User: The target is a phage XkdN-like protein from Bacillota: MSKQNTFGPLELPSGRKIEFRRPLAGDRVNVTQMMDMTPEKLAAAALMIDEYVAIKCITKVDGKPTDGDYKHLAAGWDDEDVTFYKLVFNEMFGVKEETQARAKEAARFLLSGGTSTAGCSSPDIAKSPTANG

The starting design is a 71-residue minibinder: SDEEELRRLLRKHKRKKNRLFDLVDYYMRNLSGDDADPEYKEEVAGEIERAKDELYEVEEQIVEIIRRMAQ

A model of the two together, with the target as the first chain:
């Protein structure tokens, strides 16, 4: 095997140690389906998706394998542990703005029917730090 | 120290996250309908955007510390 898929132990602020795996495309889909978002709760739920994806990828806690119930795995953890882990996880595996911009440019070229000059500023406009600035 | 600063920022992140969640929950429960006052709805949406920006700023500060500690 030429690519590492298991990581850790990572020590969290509480002293808890976790091991985790690389995220797969299906992880985000599964988390989104688990949350069963209604229109009234979509914005709040969207804020939690990245946390649940990271938690879903935890494979061991203090040397003990997880049971697969990621919805409740970290329910009793200090918020600092979850936030620290999520930010480490996103640094290792997150989709960076550069990659997103390149994907958008590639999609435009693949779909181009004669791209006009009117679209030249789209990369800056498409960049948003939040769901809807 | 980086460890002390990290814990300070993690506590700050919790406060900013709680505020953001409270604003979003309030907005969706009380202001998302067509009968809400448009001026007040826009004011609260603006507070949500500022709360998001503040939270992301704290996250960037935490990430900078994590990168330094990993060196």
């Amino acid at each position: 095997m030429s690519k590492q898929n298991t990581f850790g132990p990572l020590e969290l602020p509480s002293g808890r140690k976790i091991e985790f795996r690389r995220p797969l495309a299906g992880d985000r889909v599964n988390v989104t389906q688990m949350m069963d978002m209604t229109p009234e709760k979509l914005a709040a739920a969207a804020l939690m998706i990245d946390e649940y994806v990271a938690i879903k990828c935890i494979t061991k806690v203090d040397g003990k394998p997880t049971d697969g119930d990621y919805k409740h795995l970290a329910a009793g953890w200090d918020d600092e542990d979850v936030t620290f882990y999520k930010l480490v996880f996103n640094e290792m595996f997150g989709v960076k703005e550069e990659t997103q911009a390149r994907a958008k440019e590639a999609a435009r070229f693949l779909l181009s029917g004669g791209t006009s000059t009117a679209g030249c500023s789209s990369p800056d406009i498409a960049k948003s730090p939040t769901a809807n600035g | 120290s980086d460890e002390e600063e990290l814990r300070r920022l993690l506590r700050k992140h919790k406060r900013k996250k709680n505020r953001l969640f409270d604003l979003v929950d309030y907005y969706m429960r009380n202001l998302s309908g067509d009968d809400a006052d448009p001026e007040y709805k826009e004011e609260v949406a603006g507070e949500i955007e500022r709360a998001k920006d503040e939270l992301y700023e704290v996250e960037e500060q935490i990430v900078e510390i994590i990168r330094r500690m990993a060196q």

How does it sit?

Reply: All structures and binding outcomes here are computed, not measured. The binder has two helices. On the first, Leu6 and Leu10 meet target Phe84, Lys17 forms salt bridges with target Glu51 and Asp79, and Leu20 and Phe21 cover target Leu47. On the second, Ile62, Val63 and Ile66 lie across target Phe84, Leu87 and Val88.

User: What does Y56F+E60D do? Neither binder residue has a steady target contact.

Reply: Predicted binding is essentially unchanged, so the starting design remains the running best. Both replacements also stay clear of the target.

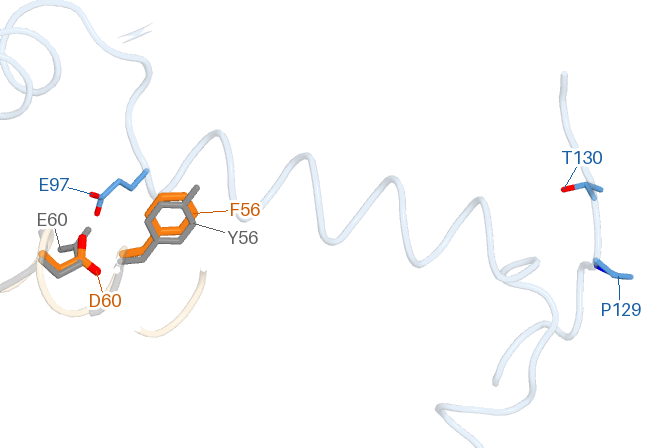
Y56F+E60D with target Glu97, Pro129 and Thr130; old side chains are gray, new ones orange and target residues blue. Only one of the repeated predictions is pictured each time, with dashes for its possible hydrogen bonds; the discussion ignores those that don't recur across predictions.

User: And L10I+L20W? Leu10 touches target Glu80, Thr83 and Phe84, and Leu20 touches target Leu47.

Reply: This variant is predicted to diminish binding sharply, and the binder cannot be placed reliably. Isoleucine's branching or tryptophan's bulk may fit poorly.

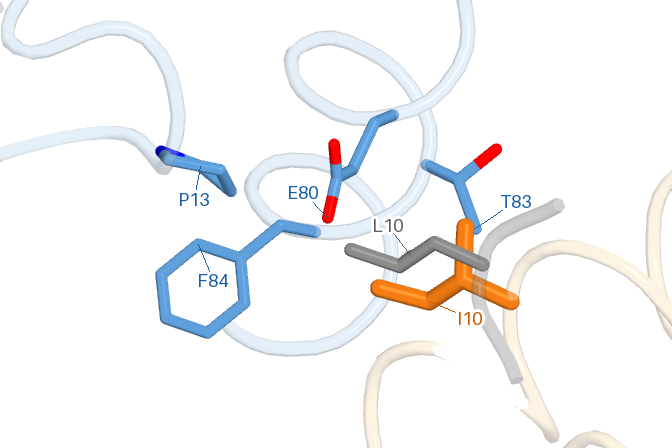
L10I with target Pro13, Glu80, Thr83 and Phe84.

User: What about L6I+Y56W+I62L? Leu6 meets target Phe84, Ile62 meets target Leu87, and Tyr56 is free.

Reply: The prediction is diminished binding. Ile6 and Leu62 keep the same partners and Trp56 finds none, so the contacts do not explain it.

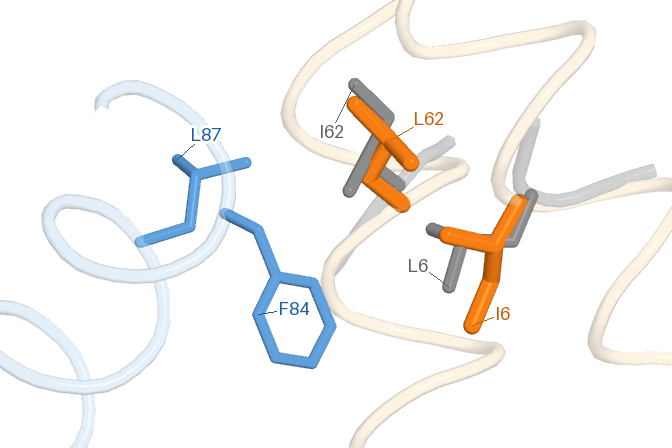
L6I+I62L with target Phe84 and Leu87.

User: In H13N+M28A+D53M, His13 starts against target Thr83, Met28 against target Glu40, and Asp53 without a partner.

Reply: Together these are predicted to boost binding, giving a new running best. Asn13 only grazes Thr83, Ala28 still meets Glu40, and Met53 stays free. The binder shifts, letting Lys17 hydrogen-bond to target Thr83 and Val24 reach target Leu47. Smaller side chains may allow closer seating, though no substitution is isolated.

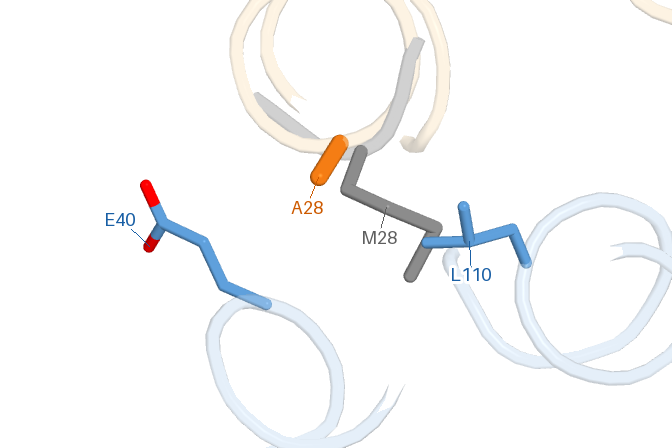
M28A with target Glu40 and Leu110, the old binder overlaid on the new pose.

User: How about R7L+E60I? Arg7 rests on target Pro13, hydrogen-bonds to its backbone and pairs with target Glu80. Glu60 is free.

Reply: Binding is predicted to diminish. The pose moves, Leu7 only brushes Pro13, and Ile60 finds no partner. Losing arginine's polar bonds is the likely cost.

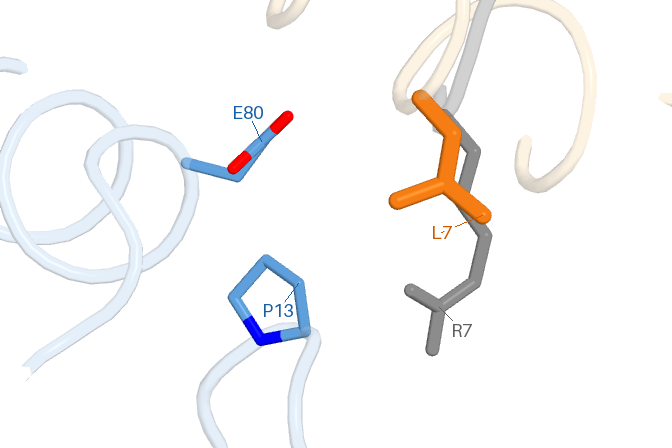
R7L with target Pro13 and Glu80.

User: And K17A+A28G+P38K? Lys17 bonds to target Glu51, Asp79 and Thr83, Ala28 meets target Glu40, and Pro38 is free.

Reply: Predicted binding diminishes greatly, with no trustworthy pose. Alanine cannot pair with the two acids, a plausible cause, and glycine may also loosen the helix.

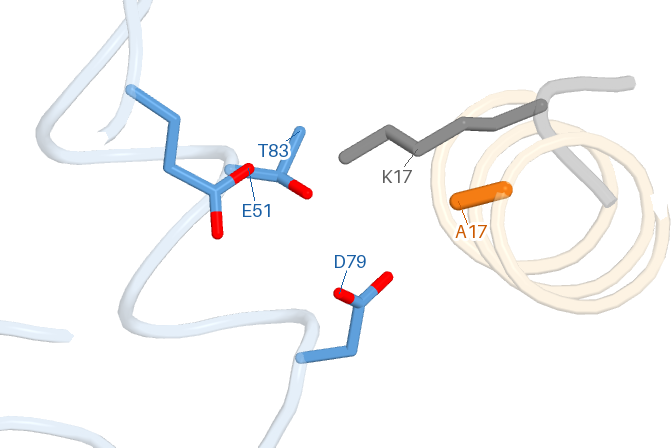
K17A with target Glu51, Asp79 and Thr83.

User: What of K14N+S32L+I62F? Lys14 lies against target Asp79, Ile62 against target Leu87, and Ser32 has no steady contact.

Reply: These are predicted to diminish binding severely, leaving the placement uncertain. Lost positive charge near Asp79 or crowding at Leu87 could be responsible.

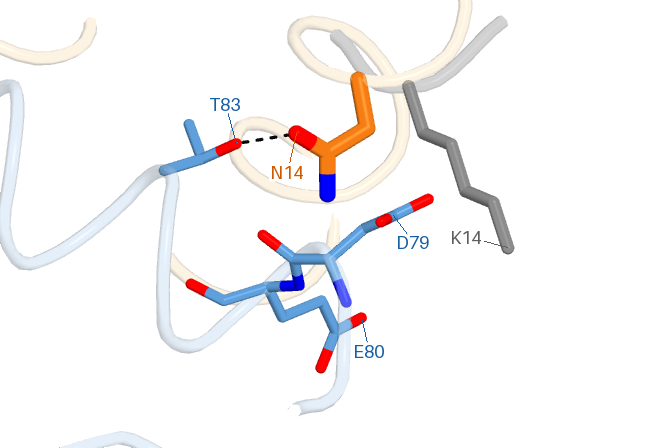
K14N with target Asp79, Glu80 and Thr83.

User: Then L20F+K52L? Leu20 touches target Leu47, while Lys52 has no steady partner.

Reply: The pair is predicted to boost binding and becomes the running best. In a shifted pose, Phe20 covers target Ala43, Ala44 and Leu47, while Leu52 reaches target Leu47, Ala103 and Lys104. Binder Val24 trades target Ala43 and Leu47 for Lys41 and Ala44. The small alanines probably leave room for a ring, and both new side chains can bury nonpolar surface around Leu47.

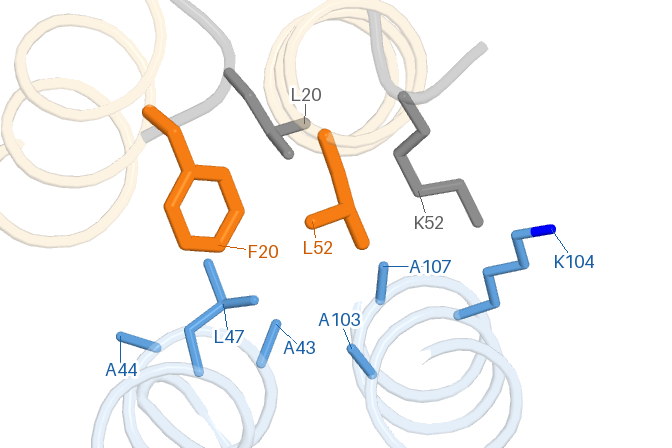
L20F+K52L with target Ala43, Ala44, Leu47, Ala103, Lys104 and Ala107.

User: What about K14R+L52M? Lys14 meets target Asp79, and Leu52 has those three partners.

Reply: Here the prediction is diminished binding, although Arg14 gains a salt bridge to target Glu80. Met52 merely skims target Ala43, and as the pose shifts, binder Tyr27 and Ala45 lose hold of the target's Leu110 and Leu111 patch. The lost packing probably outweighs the new bridge.

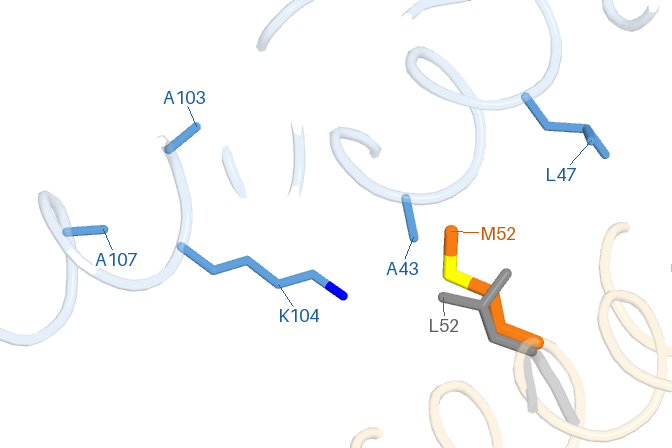
L52M with target Ala43, Leu47, Ala103, Lys104 and Ala107.

User: And Y27W+E43D+E59D? Tyr27 touches target Glu40 and Leu110, Glu43 is free, and Glu59 pairs with target Lys86 and touches Leu87.

Reply: This variant is predicted to diminish binding. Trp27 keeps its partners and Asp43 stays free, but Asp59 loses the salt bridge, probably because it is too short. Binder Ile66 also leaves target Leu87.

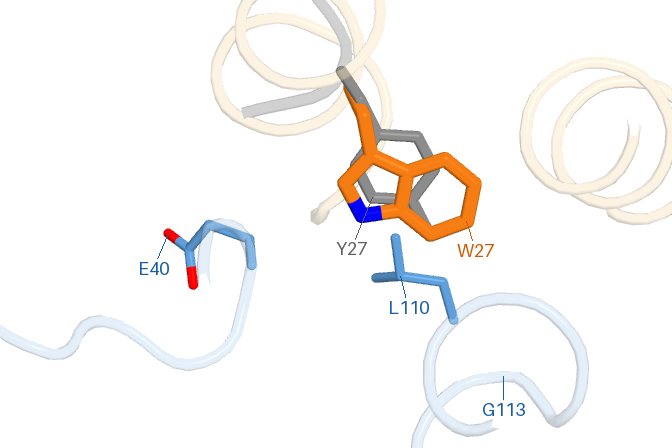
Y27W with target Glu40, Leu110 and Gly113.

User: How does F20M+E42D+R67D fare? Phe20 covers target Ala43, Ala44 and Leu47, Glu42 grazes target Leu111, and Arg67 pairs with target Glu91.

Reply: Binding is expected to diminish. Asp42 changes little, but Met20 keeps only Leu47, and Asp67 puts a negative charge beside Glu91. Reduced coverage and repulsion may both contribute.

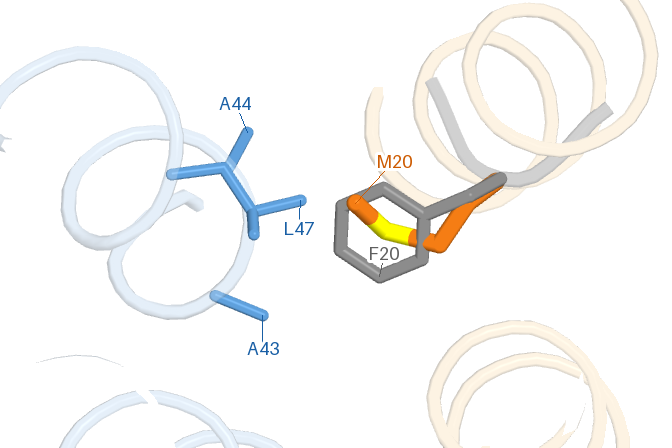
F20M with target Ala43, Ala44 and Leu47.

User: And L6Y+F21Y? Leu6 meets target Phe84, and Phe21 meets target Ala44, Leu47 and Met48.

Reply: Predicted binding diminishes steeply, and no dependable pose emerges. Both sites are nonpolar, so a buried hydroxyl or added bulk may suit them badly.

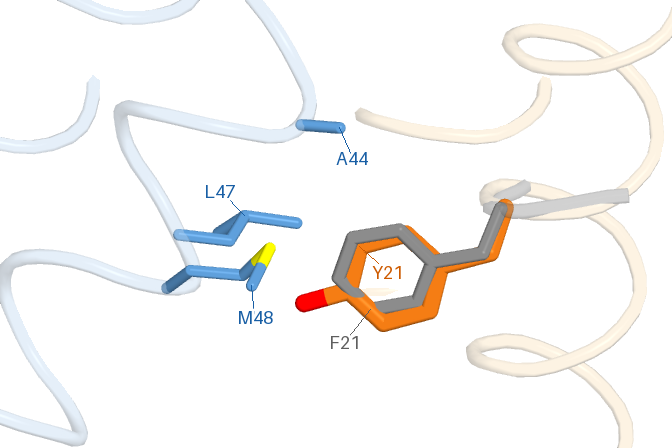
F21Y with target Ala44, Leu47 and Met48.

User: What about R11N+V63N+I66Y? Arg11 brushes target Glu80, Val63 touches target Leu87 and Glu91, and Ile66 touches target Phe84, Leu87 and Val88.

Reply: The trio is predicted to diminish binding greatly, with the binder's position unresolved. Polar asparagine and bulky tyrosine probably disrupt the hydrophobic packing around Leu87.

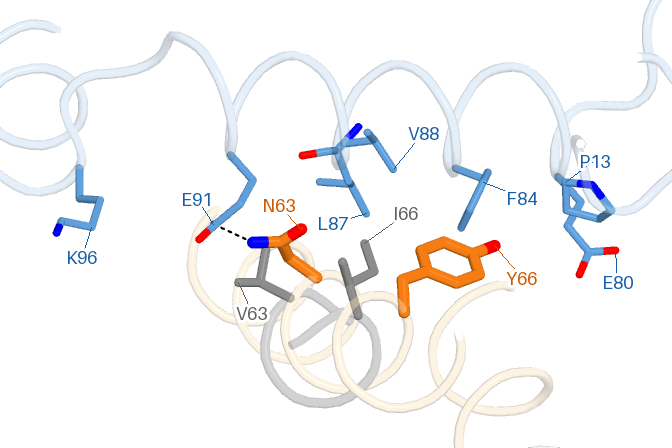
V63N+I66Y with target Phe84, Leu87, Val88 and Glu91.

User: And S32A+E49L+Y56F? Ser32 now meets target Glu40. Glu49 pairs with target Arg108 and touches Leu111, while Tyr56 lies against target Leu47, Gln100, Ala103 and Lys104.

Reply: A boost in binding is predicted, making this the running best. Ala32 and Phe56 keep their partners, while Leu49 gives up the salt bridge and nestles against target Ala107 and Arg108. Binder Arg7 regains its bridge to target Glu80, though Lys17 loses its bond to target Thr83. A more nonpolar face may suit this helix. Y56F accompanied no change earlier, but it was then out of contact, so its share is unknown.

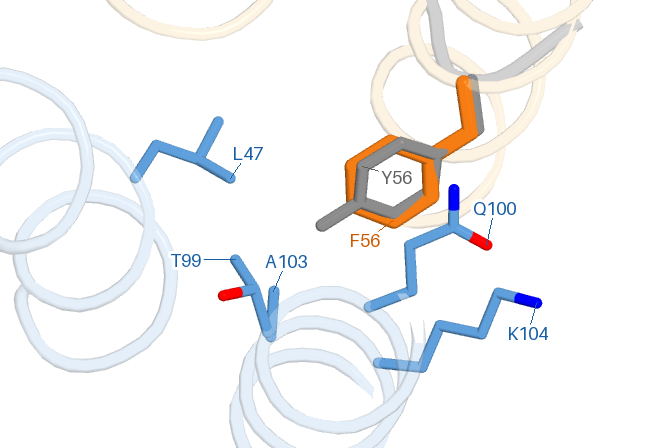
Y56F with target Leu47, Thr99, Gln100, Ala103 and Lys104.

User: What does K14Y+F20M+F56M do? Lys14 meets target Asp79, and both rings touch target Leu47 and nearby alanines.

Reply: It is predicted to diminish binding. Tyr14 stays on Asp79 without a charge, Met20 loses target Ala43 and Ala44, and Met56 loses target Leu47 and Ala103. Flexible chains seem to cover this surface less well than rings.

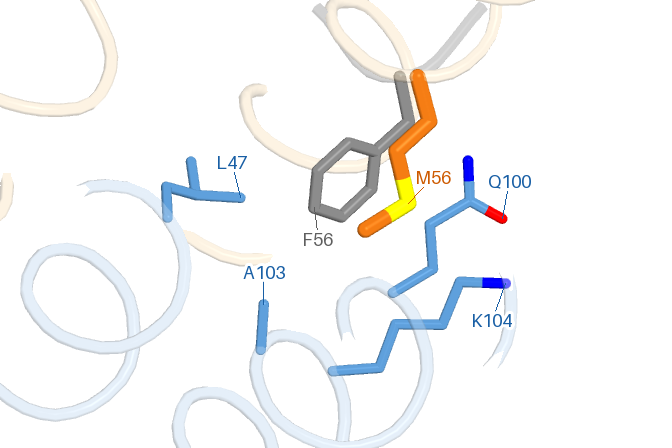
F56M with target Leu47, Gln100, Ala103 and Lys104.

User: And K14N+K41H+A45Y? Binder Lys14 meets target Asp79, binder Lys41 grazes target Gly113, and Ala45 touches target Leu110 and Leu111.

Reply: Binding is predicted to diminish markedly. Asn14 and Tyr45 keep their partners, His41 has none, and binder Tyr27 loses target Leu110. Tyr45 may crowd that patch, but K14N also appeared in an earlier large loss, so the cause is unsettled.

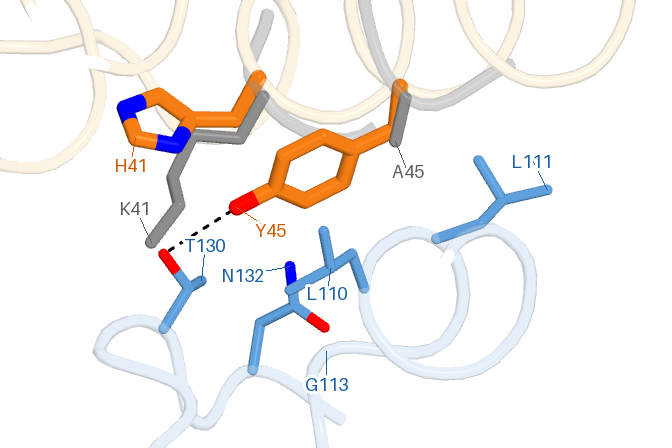
K41H+A45Y with target Leu110, Leu111 and Gly113.

User: How about Y27N+F56Q+I62M? Tyr27 touches target Glu40 and Leu110, Phe56 has its four partners, and Ile62 meets target Leu87.

Reply: These are predicted to diminish binding. Asn27 hardly reaches Glu40, Gln56 keeps only target Gln100, and Met62 stays on Leu87. Salt bridges to target Glu80 and Lys96 also disappear. Replacing rings with polar groups probably uncovers nonpolar surface.

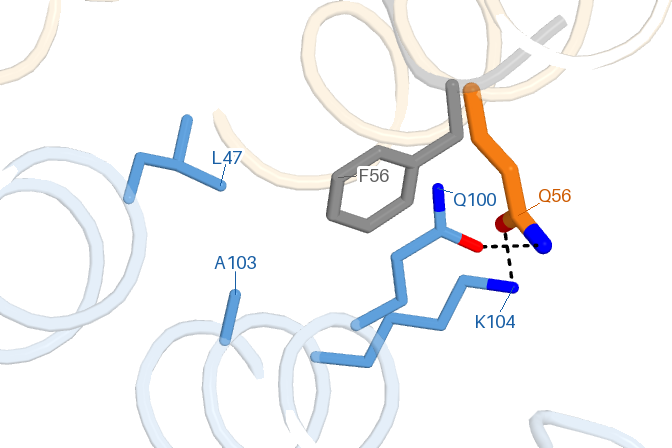
F56Q with target Leu47, Gln100, Ala103 and Lys104.

User: Which design is best overall, and what does this target want?

Reply: The best carries H13N+L20F+M28A+S32A+E49L+K52L+D53M+Y56F. It is predicted to bind far better than the start, with a confidently modelled interface: SDEEELRRLLRKNKRKKNRFFDLVDYYARNLAGDDADPEYKEEVAGEILRALMELFEVEEQIVEIIRRMAQ

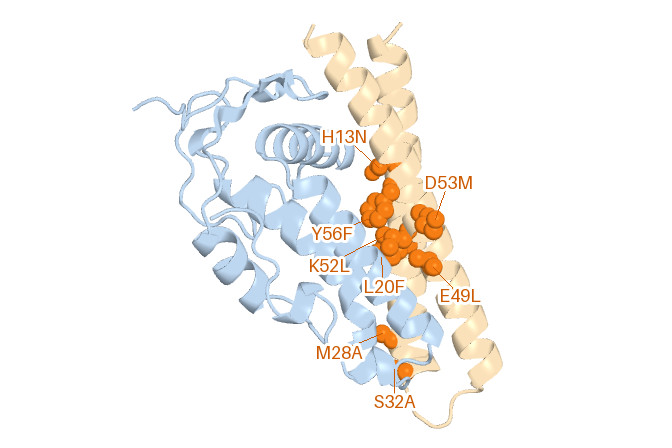
The final complex, with the target pale blue, the binder pale orange and changed side chains as orange spheres.

The predictions favor a nonpolar core of binder Phe20, Phe21, Leu52 and Phe56 around target Ala44, Leu47, Met48 and Ala103. Binder Tyr27, a small Ala45 and Leu49 extend it toward target Ala107, Leu110 and Leu111, with small residues at binder positions 28 and 32 facing target Glu40. The target's Phe84, Leu87 and Val88 patch suits aliphatic side chains: binder Leu6, Leu10, Ile62, Val63 and Ile66.

They also favor keeping binder Arg7, Lys14, Lys17 and Arg67 opposite target acids, and full-length glutamates at 59 and 60 opposite target Lys86 and Lys96. They disfavor polar or oversized groups on the hydrophobic patches, methionine in place of the core rings or Leu52, and an acid beside target Glu91. Because substitutions always came in groups, each single-position preference remains an inference.